# Reshaping a nanobody against a CopY family regulator

The target was a CopY family transcriptional regulator, or possibly one domain of it, from Candidatus Bathyarchaeota archaeon RBG_13_52_12: MMKNIEYDMSQIGLRAVVKEWQEKVLRVVWETGEGINSRMVYEKVNKLLGSESISRASVINFLEDMREMGVLRGEERTGKGGHHWVYFPALDEAGFKRFVAEKLISSLLKSFPEETRKAIRST

The starting nanobody was: EVQLQASGGGLVQAGGSLRLSCAASRSLYSFLATGWYRQAPGKQRELVASIDIIEDTKYPDSVKGRFAISRDNAENTVYLQMNSLKPEDTAVYYCNTRDFSRRQFWGQGTQVTVSS

This is the structural model for those sequences.
């Protein structure tokens, strides 16, 4: 199921759309030059979080949500140990920010088409 | 997965008109832009018309003034009105969408043949 974007107007930057651990997930994938599996993402993110930890299931679910939205892409691999996904960036950080902005604008156009068009054109 | 159903092609005499339709399996608000491309035998696929989420339109010079793209958000359908058709407009016409991650989705082509 495609995940909708929730925007927290009390926050600035990526934290307006993702939690701290989710931002770290994205940054780990963006910084890896060759694909990365969910176990490695989980380990790297929890190392970065220090005393707090995030479940493996939460990391996998978020990676899959991002793949389904087209923020990440994935390759299903089969090998020793069975099936797993390897994740790659589909959008870099700037692309993700643009993706968020465009989805939010489209949502406003769906709800308030004329008013949103006026707001966009006056800026 | 996005599915696009294109229809409305056919055979028409030069000077005639056709209206193409592209029904999308999702809301048109799921896409940054929707458009029509065409490909004639031996030529590369070329943009014919596009419409974005604020309904701004773009056309190449070869069709400007003759073709008009529009969208029906309630029916999730994009239309291409083609007027003053010329034999040079003969091609397979494809509808296309581009989502917010810049992934492209293509419909099946519909043949337009303009006889002189």
């Amino acid at each position: 199921m495609m995940k909708n974007i929730e925007y927290d107007m009390s926050q600035i930057g990526l934290r307006a759309v993702v939690k701290e651990w989710q931002e770290k997930v994205l940054r780990v994938v963006w910084e890896t030059g060759e694909g990365i599996n969910s176990r490695m993402v989980y380990e790297k993110v929890n190392k970065l979080l220090g005393s707090e930890s995030i479940s493996r299931a939460s990391v996998i679910n978020f990676l899959e949500d991002m793949r389904e939205m087209g923020v990440l892409r994935g390759e299903e691999r089969t090998g020793k140990g069975g099936h797993h996904w390897v994740y790659f960036p589909a959008l870099d950080e700037a692309g993700f920010k643009r993706f968020v902005a465009e989805k939010l604008i489209s949502s406003l156009l769906k709800s308030f088409p004329e008013e949103t068009r006026k707001a966009i054109r006056s800026t | 997965e996005v599915q696009l159903q294109a229809s409305g092609g056919g055979l028409v005499q030069a000077g005639g008109s056709l209206r193409l339709s592209c029904a999308a399996s999702r809301s048109l608000y799921s896409f940054l832009a929707t458009g029509w491309y065409r490909q004639a035998p031996g030529k590369q696929r070329e943009l014919v018309a596009s419409i974005d989420i604020i309904e701004d339109t773009k056309y190449p010079d070869s069709v400007k003034g003759r073709f008009a793209i529009s969208r029906d958000n309630a029916e999730n359908t994009v239309y291409l009105q083609m007027n003053s058709l010329k034999p040079e407009d003969t091609a397979v016409y494809y509808c296309n969408t581009r989502d917010f991650s810049r992934r492209q989705f293509w419909g099946q082509g519909t043949q337009v043949t303009v006889s002189s």

The site was mostly helical. It centred on the target's helix running from Arg98 to Lys110, flanked by Glu68 to Gly70 on one side and Arg117 to Arg121 on the other. Numbering is sequential along each chain and follows no antibody scheme. All structures and effects here were computed, by comparing predicted interfaces, and none was measured.

## L32I and I53V

The binder's Leu32, in CDR1, rested against the target's Glu102, while Ile53, in CDR2, lay on the target's Ser106 and Leu109. With both mutated, predicted affinity decreased sharply. No reliable pose emerged, so neither mutation could be singled out, and the starting sequence remained the working design.

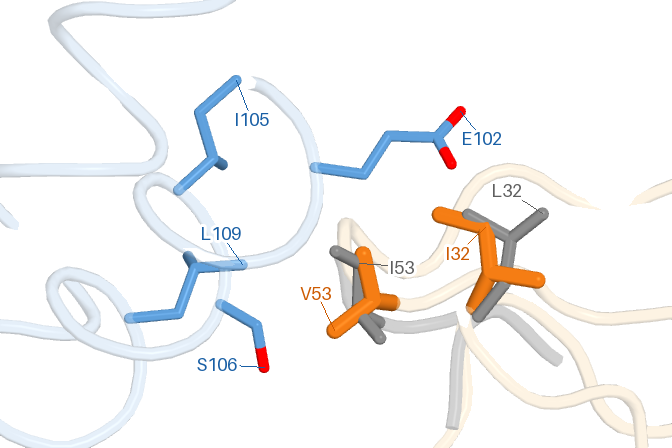
I53V and L32I near the target's Glu102, Ser106 and Leu109, with old side chains gray, new ones orange and target residues blue, as in all close-ups. Here and below, any dashes link polar atoms that lie close in one sampled model; the discussion ignores those that don't recur across predictions.

## L32V and S101A

This variant shortened Leu32, beside the target's Glu102, and removed the hydroxyl of CDR3's Ser101, which touched the target's Gly70 and Phe99. Computed binding went up, and both mutations entered the working design. Val32 and Ala101 kept the same partners. Alanine may suit a snug, nonpolar spot better than serine, but the pair was never separated.

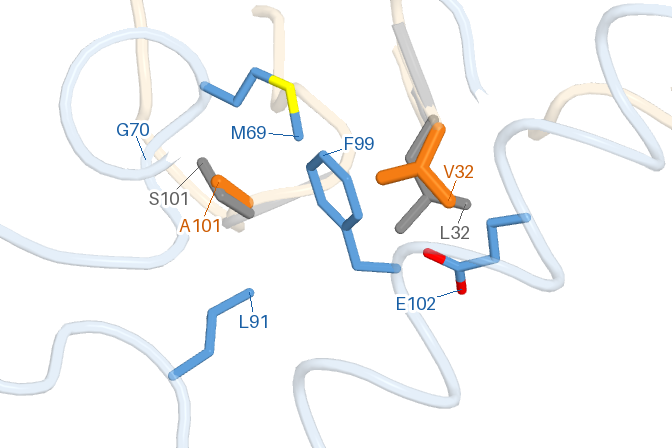
S101A and L32V with the target's Gly70, Phe99 and Glu102.

## R103K

Arg103 in CDR3 donated a hydrogen bond to the backbone of the target's Met69. The lysine variant was predicted to bind more weakly and was dropped. Lys103 found no steady partner. Since the charge was conserved, arginine's reach and broad hydrogen-bonding guanidinium group probably mattered.

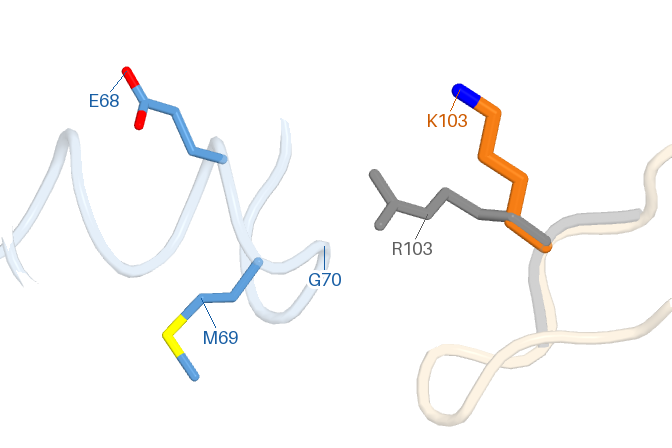
R103K beside the target's Glu68, Met69 and Gly70.

## F100M

The binder's Phe100 lay across the target's Phe99, Glu102, Lys103 and Ser106. Methionine left predicted affinity essentially unchanged, and phenylalanine stayed. Met100 gave up Ser106 but held the rest, suggesting that a flexible hydrophobic chain could stand in for the ring.

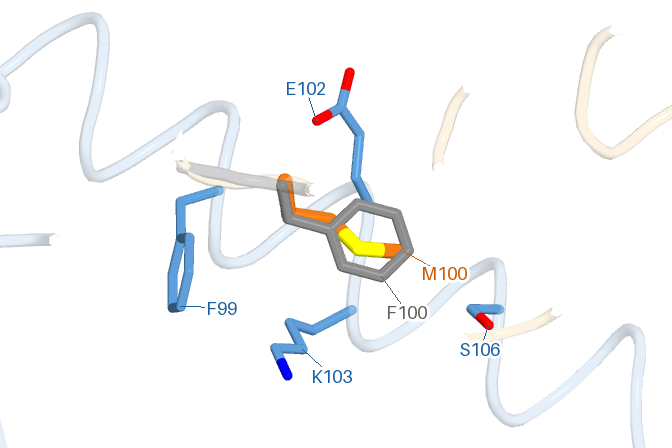
F100M against the target's Phe99, Glu102, Lys103 and Ser106.

## Y29S and R103K

Tyr29 in CDR1 packed against the target's Leu109 and Lys110 and made a backbone hydrogen bond with Ser106. Its mutation to serine accompanied lysine at Arg103, the partner of the target's Met69. This variant was expected to be a much weaker binder and was discarded. It had no dependable pose. R103K alone had cost less, so losing the ring probably added to the damage.

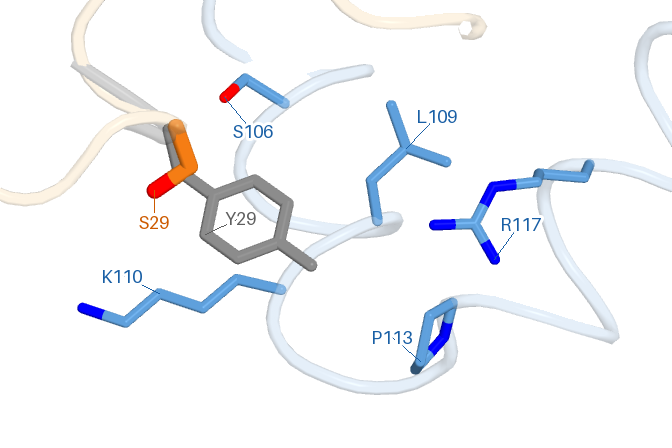
Y29S, overlaid on the earlier pose, near the target's Ser106, Leu109 and Lys110.

## I54Y

In the working design, Ile54 of CDR2 touched the target's Leu109 and Ile120 and had a backbone hydrogen bond with Arg121. Predicted affinity increased with tyrosine, which was carried forward. Tyr54 spanned the target's Ile105, Leu109 and Ile120, although the hydrogen bond disappeared, as did the salt bridge from the binder's Asp56 to Arg121. A better fit to this hydrophobic patch apparently outweighed those losses.

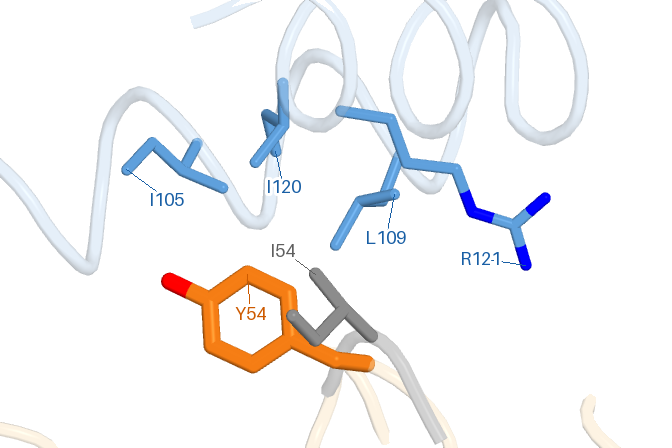
I54Y among the target's Ile105, Leu109, Ile120 and Arg121.

## I53V and F100L

These mutations trimmed Ile53, on the target's Ser106 and Leu109, and Phe100, on the same helix from Phe99 to Ser106. Computed binding fell steeply, and neither was kept. The complex could not be placed with confidence. Shortening both side chains may have left the helix poorly covered.

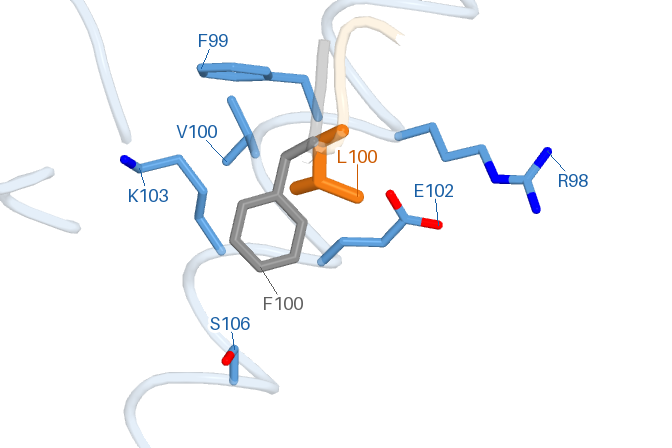
F100L, overlaid on the earlier pose, by the target's Phe99, Glu102, Lys103 and Ser106.

## Y29V, I53V, R102Q and R103F

Tyr29 and Ile53 both met the target's Ser106 and Leu109. The binder's Arg102 formed a salt bridge with the target's Glu102 while lying against the like-charged Arg98, and Arg103 now bonded to the backbone of both Glu68 and Met69. Mutating all four gave a variant predicted to bind far more weakly, and it was set aside. No credible pose remained, plausibly because packing and polar anchors were removed together.

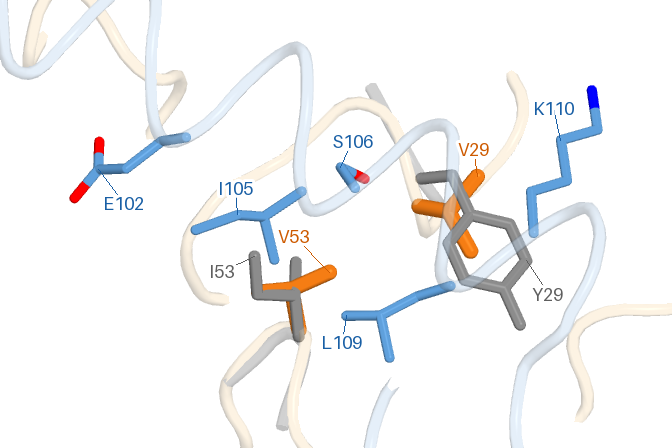
I53V and Y29V, overlaid on the earlier pose, near the target's Ser106, Leu109 and Lys110.

## E55D and A101V

Glu55 in CDR2 paired with the target's Arg117, and Ala101 sat against Gly70 and Phe99. With aspartate and valine in their places, computed binding went down, so the working design stood. Asp55 kept the salt bridge, and Val101 additionally reached the target's Leu91. However, Arg103 lost its bond to Met69, and the binder's Arg71 came close to the like-charged Arg117. Valine may have nudged CDR3 out of position, though the shorter acid could also have contributed.

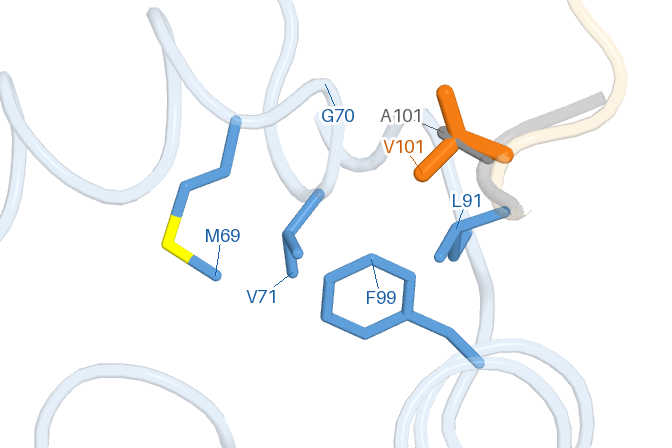
A101V with the target's Met69, Gly70, Leu91 and Phe99.

## E55R and R103P

Here the mutations fell on Glu55, partner of the target's Arg117, and Arg103, which bonded to the target's Glu68 and Met69 backbone. Predicted affinity dropped heavily, and the pair was rejected. There was no trustworthy pose, but either change was a plausible cause: Arg55 would face another positive charge, and proline cannot donate hydrogen bonds.

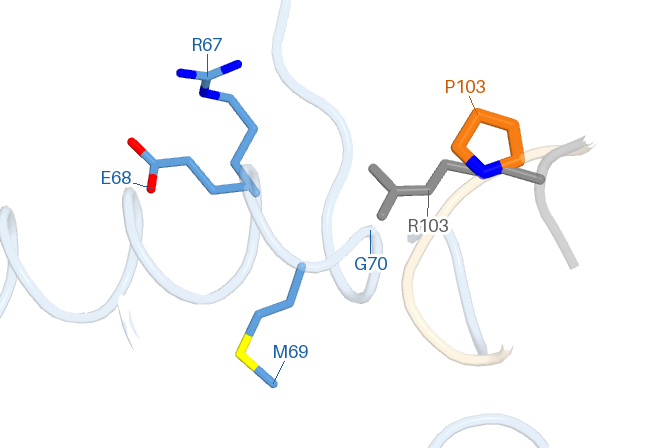
R103P, overlaid on the earlier pose, beside the target's Glu68, Met69 and Gly70.

## Y54L and K58N

Tyr54 covered the target's Ile105, Leu109 and Ile120, whereas the binder's Lys58 had no steady contact. The variant was predicted to bind about as tightly as the working design and was not adopted. Leu54 retained Leu109 and Ile120, and Asn58 stayed unengaged. Neither an aromatic ring nor the Ile105 contact therefore seemed essential, and the contacts did not explain why leucine matched tyrosine when isoleucine had not.

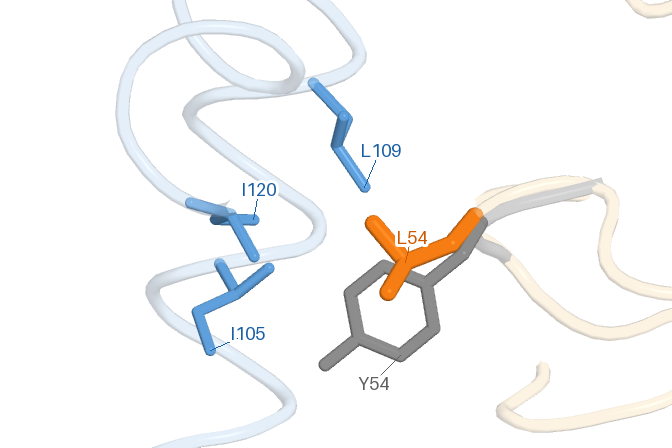
Y54L against the target's Ile105, Leu109 and Ile120.

## Y29N, I53F, Y54R and R103H

Tyr29, Ile53 and Tyr54 converged on the target's Leu109, while Arg103 held the backbone at Glu68 and Met69. A far weaker binder was expected from these mutations, and none was retained. No convincing pose was found. Polar side chains around the hydrophobic patch were a likely liability, among several.

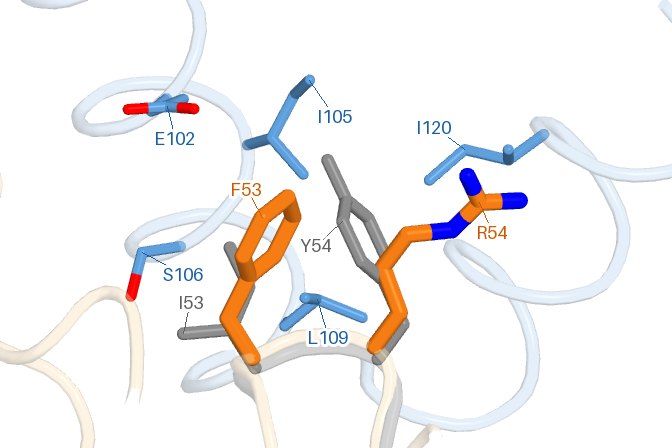
I53F and Y54R, overlaid on the earlier pose, near the target's Ile105, Leu109 and Ile120.

## Y29T, F100R, A101V and R102S

Besides Tyr29, on the target's Leu109 and Lys110, this variant changed the CDR3 residues that met Gly70, Phe99, Glu102 and their neighbours. Computed binding went far down, leaving the working design as it was. The pose became uncertain. Serine could not have kept the salt bridge to Glu102, and Arg100 would have brought positive charge near the target's Lys103.

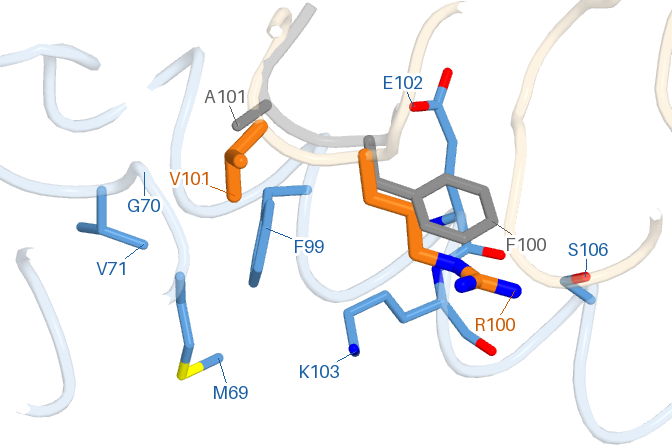
F100R and A101V, overlaid on the earlier pose, by the target's Gly70, Phe99, Glu102 and Lys103.

## S30D, T34L, I53M and F100M

The binder's Ser30 and Thr34 had no steady contacts, while Ile53 touched the target's Ser106 and Leu109, and Phe100 touched Phe99, Glu102, Lys103 and Ser106. This variant was predicted to bind more tightly, and all four mutations joined the working design.

Met53 shifted to the target's Glu102, Ile105 and Ser106, and Met100 again released Ser106. Val32 regained a contact with Glu102 that had lapsed, while Asp30 and Leu34 made no lasting contact. Because F100M alone had been neutral, Met53 fitting along the helix was an attractive explanation, but indirect effects from positions 30 and 34 could not be excluded.

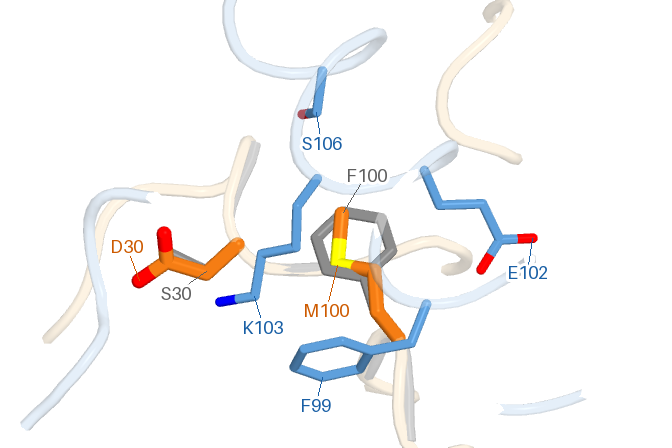
F100M and S30D, with the target's Phe99, Glu102, Lys103 and Ser106.

## S27R, Y29R, Y54T and E55R

The binder's Ser27 only grazed the target's Lys110, Tyr29 lay on Leu109 and Lys110, Tyr54 covered the hydrophobic patch, and Glu55 paired with Arg117. Predicted affinity decreased greatly, and the variant was abandoned. It yielded no reliable pose. The added arginines may have been repelled by this already basic end of the site.

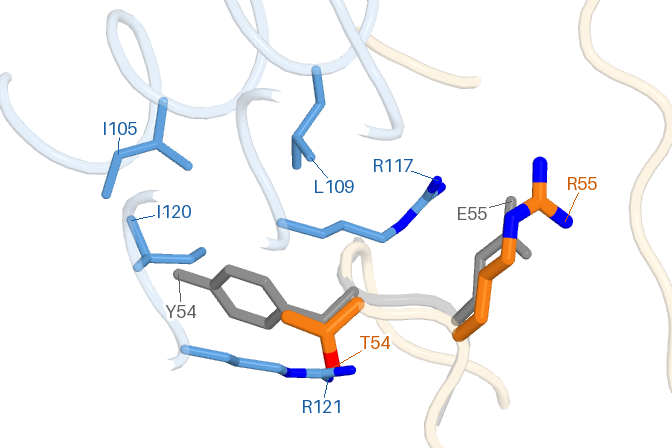
Y54T and E55R, overlaid on the earlier pose, near the target's Leu109, Arg117 and Ile120.

## Y29W, V32D, Y54Q and R103Q

Tyr29 and Tyr54 shared the target's Leu109, Val32 touched Glu102, and Arg103 bonded to Glu68 and Met69 while resting on Gly70. The variant was predicted to bind much more weakly and went no further. Its pose was unresolved. An aspartate beside Glu102 and the loss of Arg103 were both suspect, so little could be concluded about tryptophan itself.

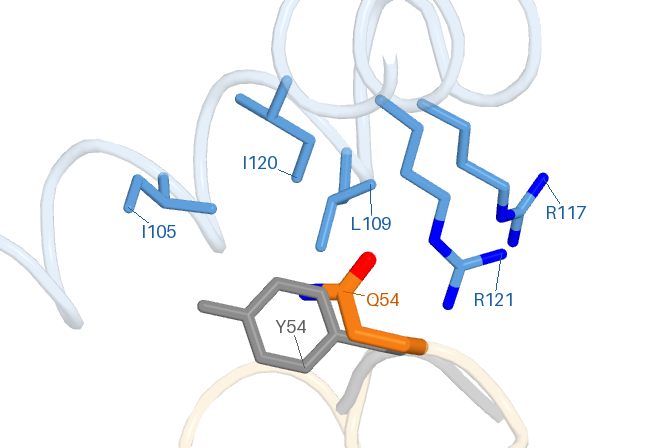
Y54Q, overlaid on the earlier pose, by the target's Ile105, Leu109 and Ile120.

## Y29Q and A101L

Glutamine replaced Tyr29, on the target's Leu109 and Lys110, and leucine replaced Ala101, against Gly70 and Phe99. Computed binding dropped markedly, and both were discarded. With no dependable pose to inspect, lost ring packing and crowding near Gly70 were both possible causes.

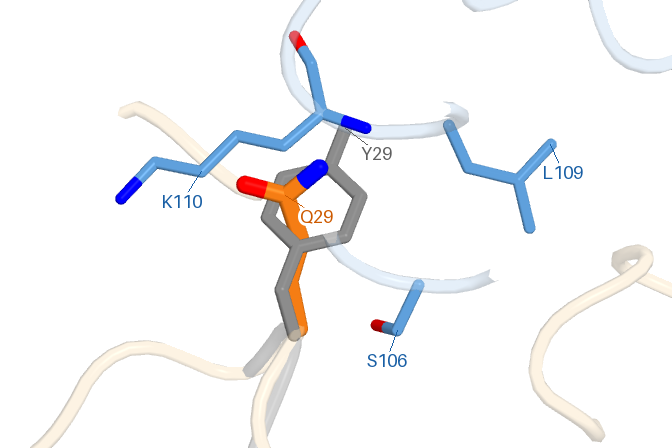
Y29Q, overlaid on the earlier pose, beside the target's Ser106, Leu109 and Lys110.

## Y29S, M53Y, M100Y and A101V

Met53 and Met100 both lay against the target's Glu102, with Tyr29 on Leu109 and Lys110 and Ala101 on Gly70 and Phe99. This combination was expected to be a much weaker binder and was not kept. No pose was well supported. The bulkier residues may have crowded the helix, although Y29S could have been enough by itself.

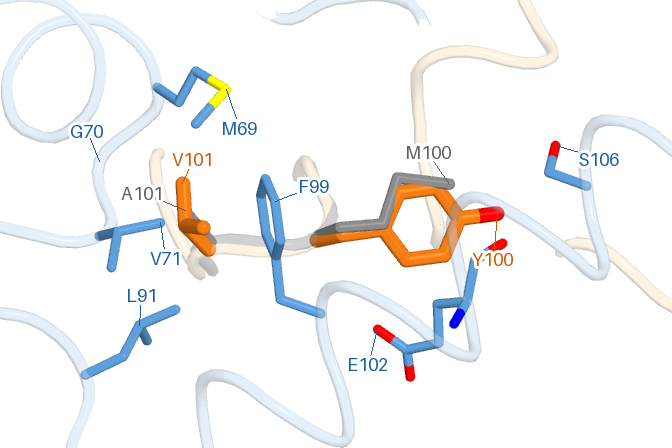
M100Y and A101V, overlaid on the earlier pose, near the target's Gly70, Phe99 and Glu102.

## Y29R

This variant changed only Tyr29, with its packing on the target's Leu109 and Lys110 and its backbone bond to Ser106. Predicted affinity decreased sharply, and tyrosine stayed. The single mutation was enough to leave the pose undefined. Arginine probably replaced the ring's flat surface poorly while putting positive charge next to Lys110.

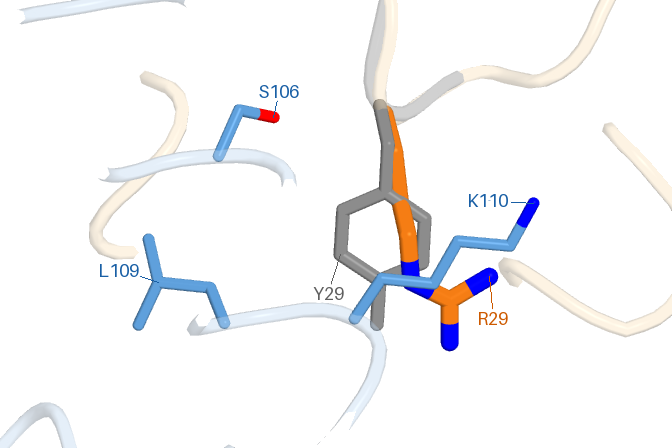
Y29R, overlaid on the earlier pose, with the target's Ser106, Leu109 and Lys110.

## The resulting design

The best design carried S30D, L32V, T34L, I53M, I54Y, F100M and S101A: EVQLQASGGGLVQAGGSLRLSCAASRSLYDFVALGWYRQAPGKQRELVASIDMYEDTKYPDSVKGRFAISRDNAENTVYLQMNSLKPEDTAVYYCNTRDMARRQFWGQGTQVTVSS

It was predicted to bind far more tightly than the starting nanobody, with a confidently modelled interface that again included the salt bridge from Asp56 to the target's Arg121.

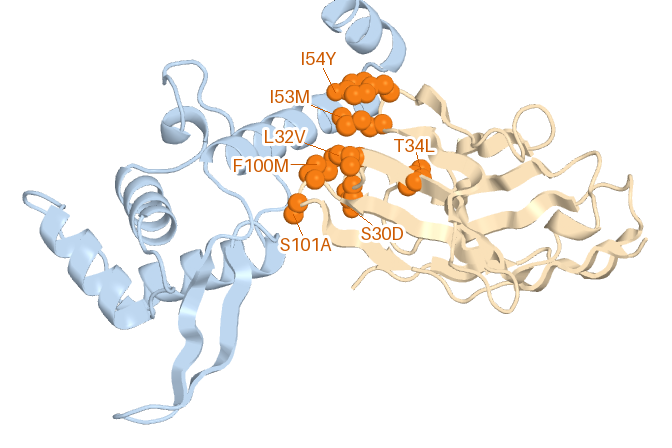
The whole final complex, with the target pale blue, the binder pale orange and side chains that differ from the start as orange spheres.

## What this target wants

The predictions favored hydrophobic coverage of the target's central helix. Tyrosine at binder position 29 lay on Leu109 and Lys110, and every variant lacking it lost much of its computed binding, although only arginine was tested alone. Position 54 suited tyrosine or leucine against Leu109 and Ile120. Position 100 accepted phenylalanine or methionine, and the best design paired methionine at 53 with small nonpolar residues, Val32 and Ala101.

Polar anchors surrounded this core. The binder's Arg103 held the target's backbone at Glu68 and Met69, where even lysine fell short. Its Arg102 paired with the target's Glu102, and the acidic Glu55 and Asp56 met Arg117 and Arg121.

The predictions argued against replacing Tyr29 or Arg103. With less certainty, since these mutations came in combinations, they also disfavored valine or aromatic rings at 53, polar replacements at 54, valine or leucine at 101, and charges matching their target neighbours, such as arginine at 55 or aspartate at 32.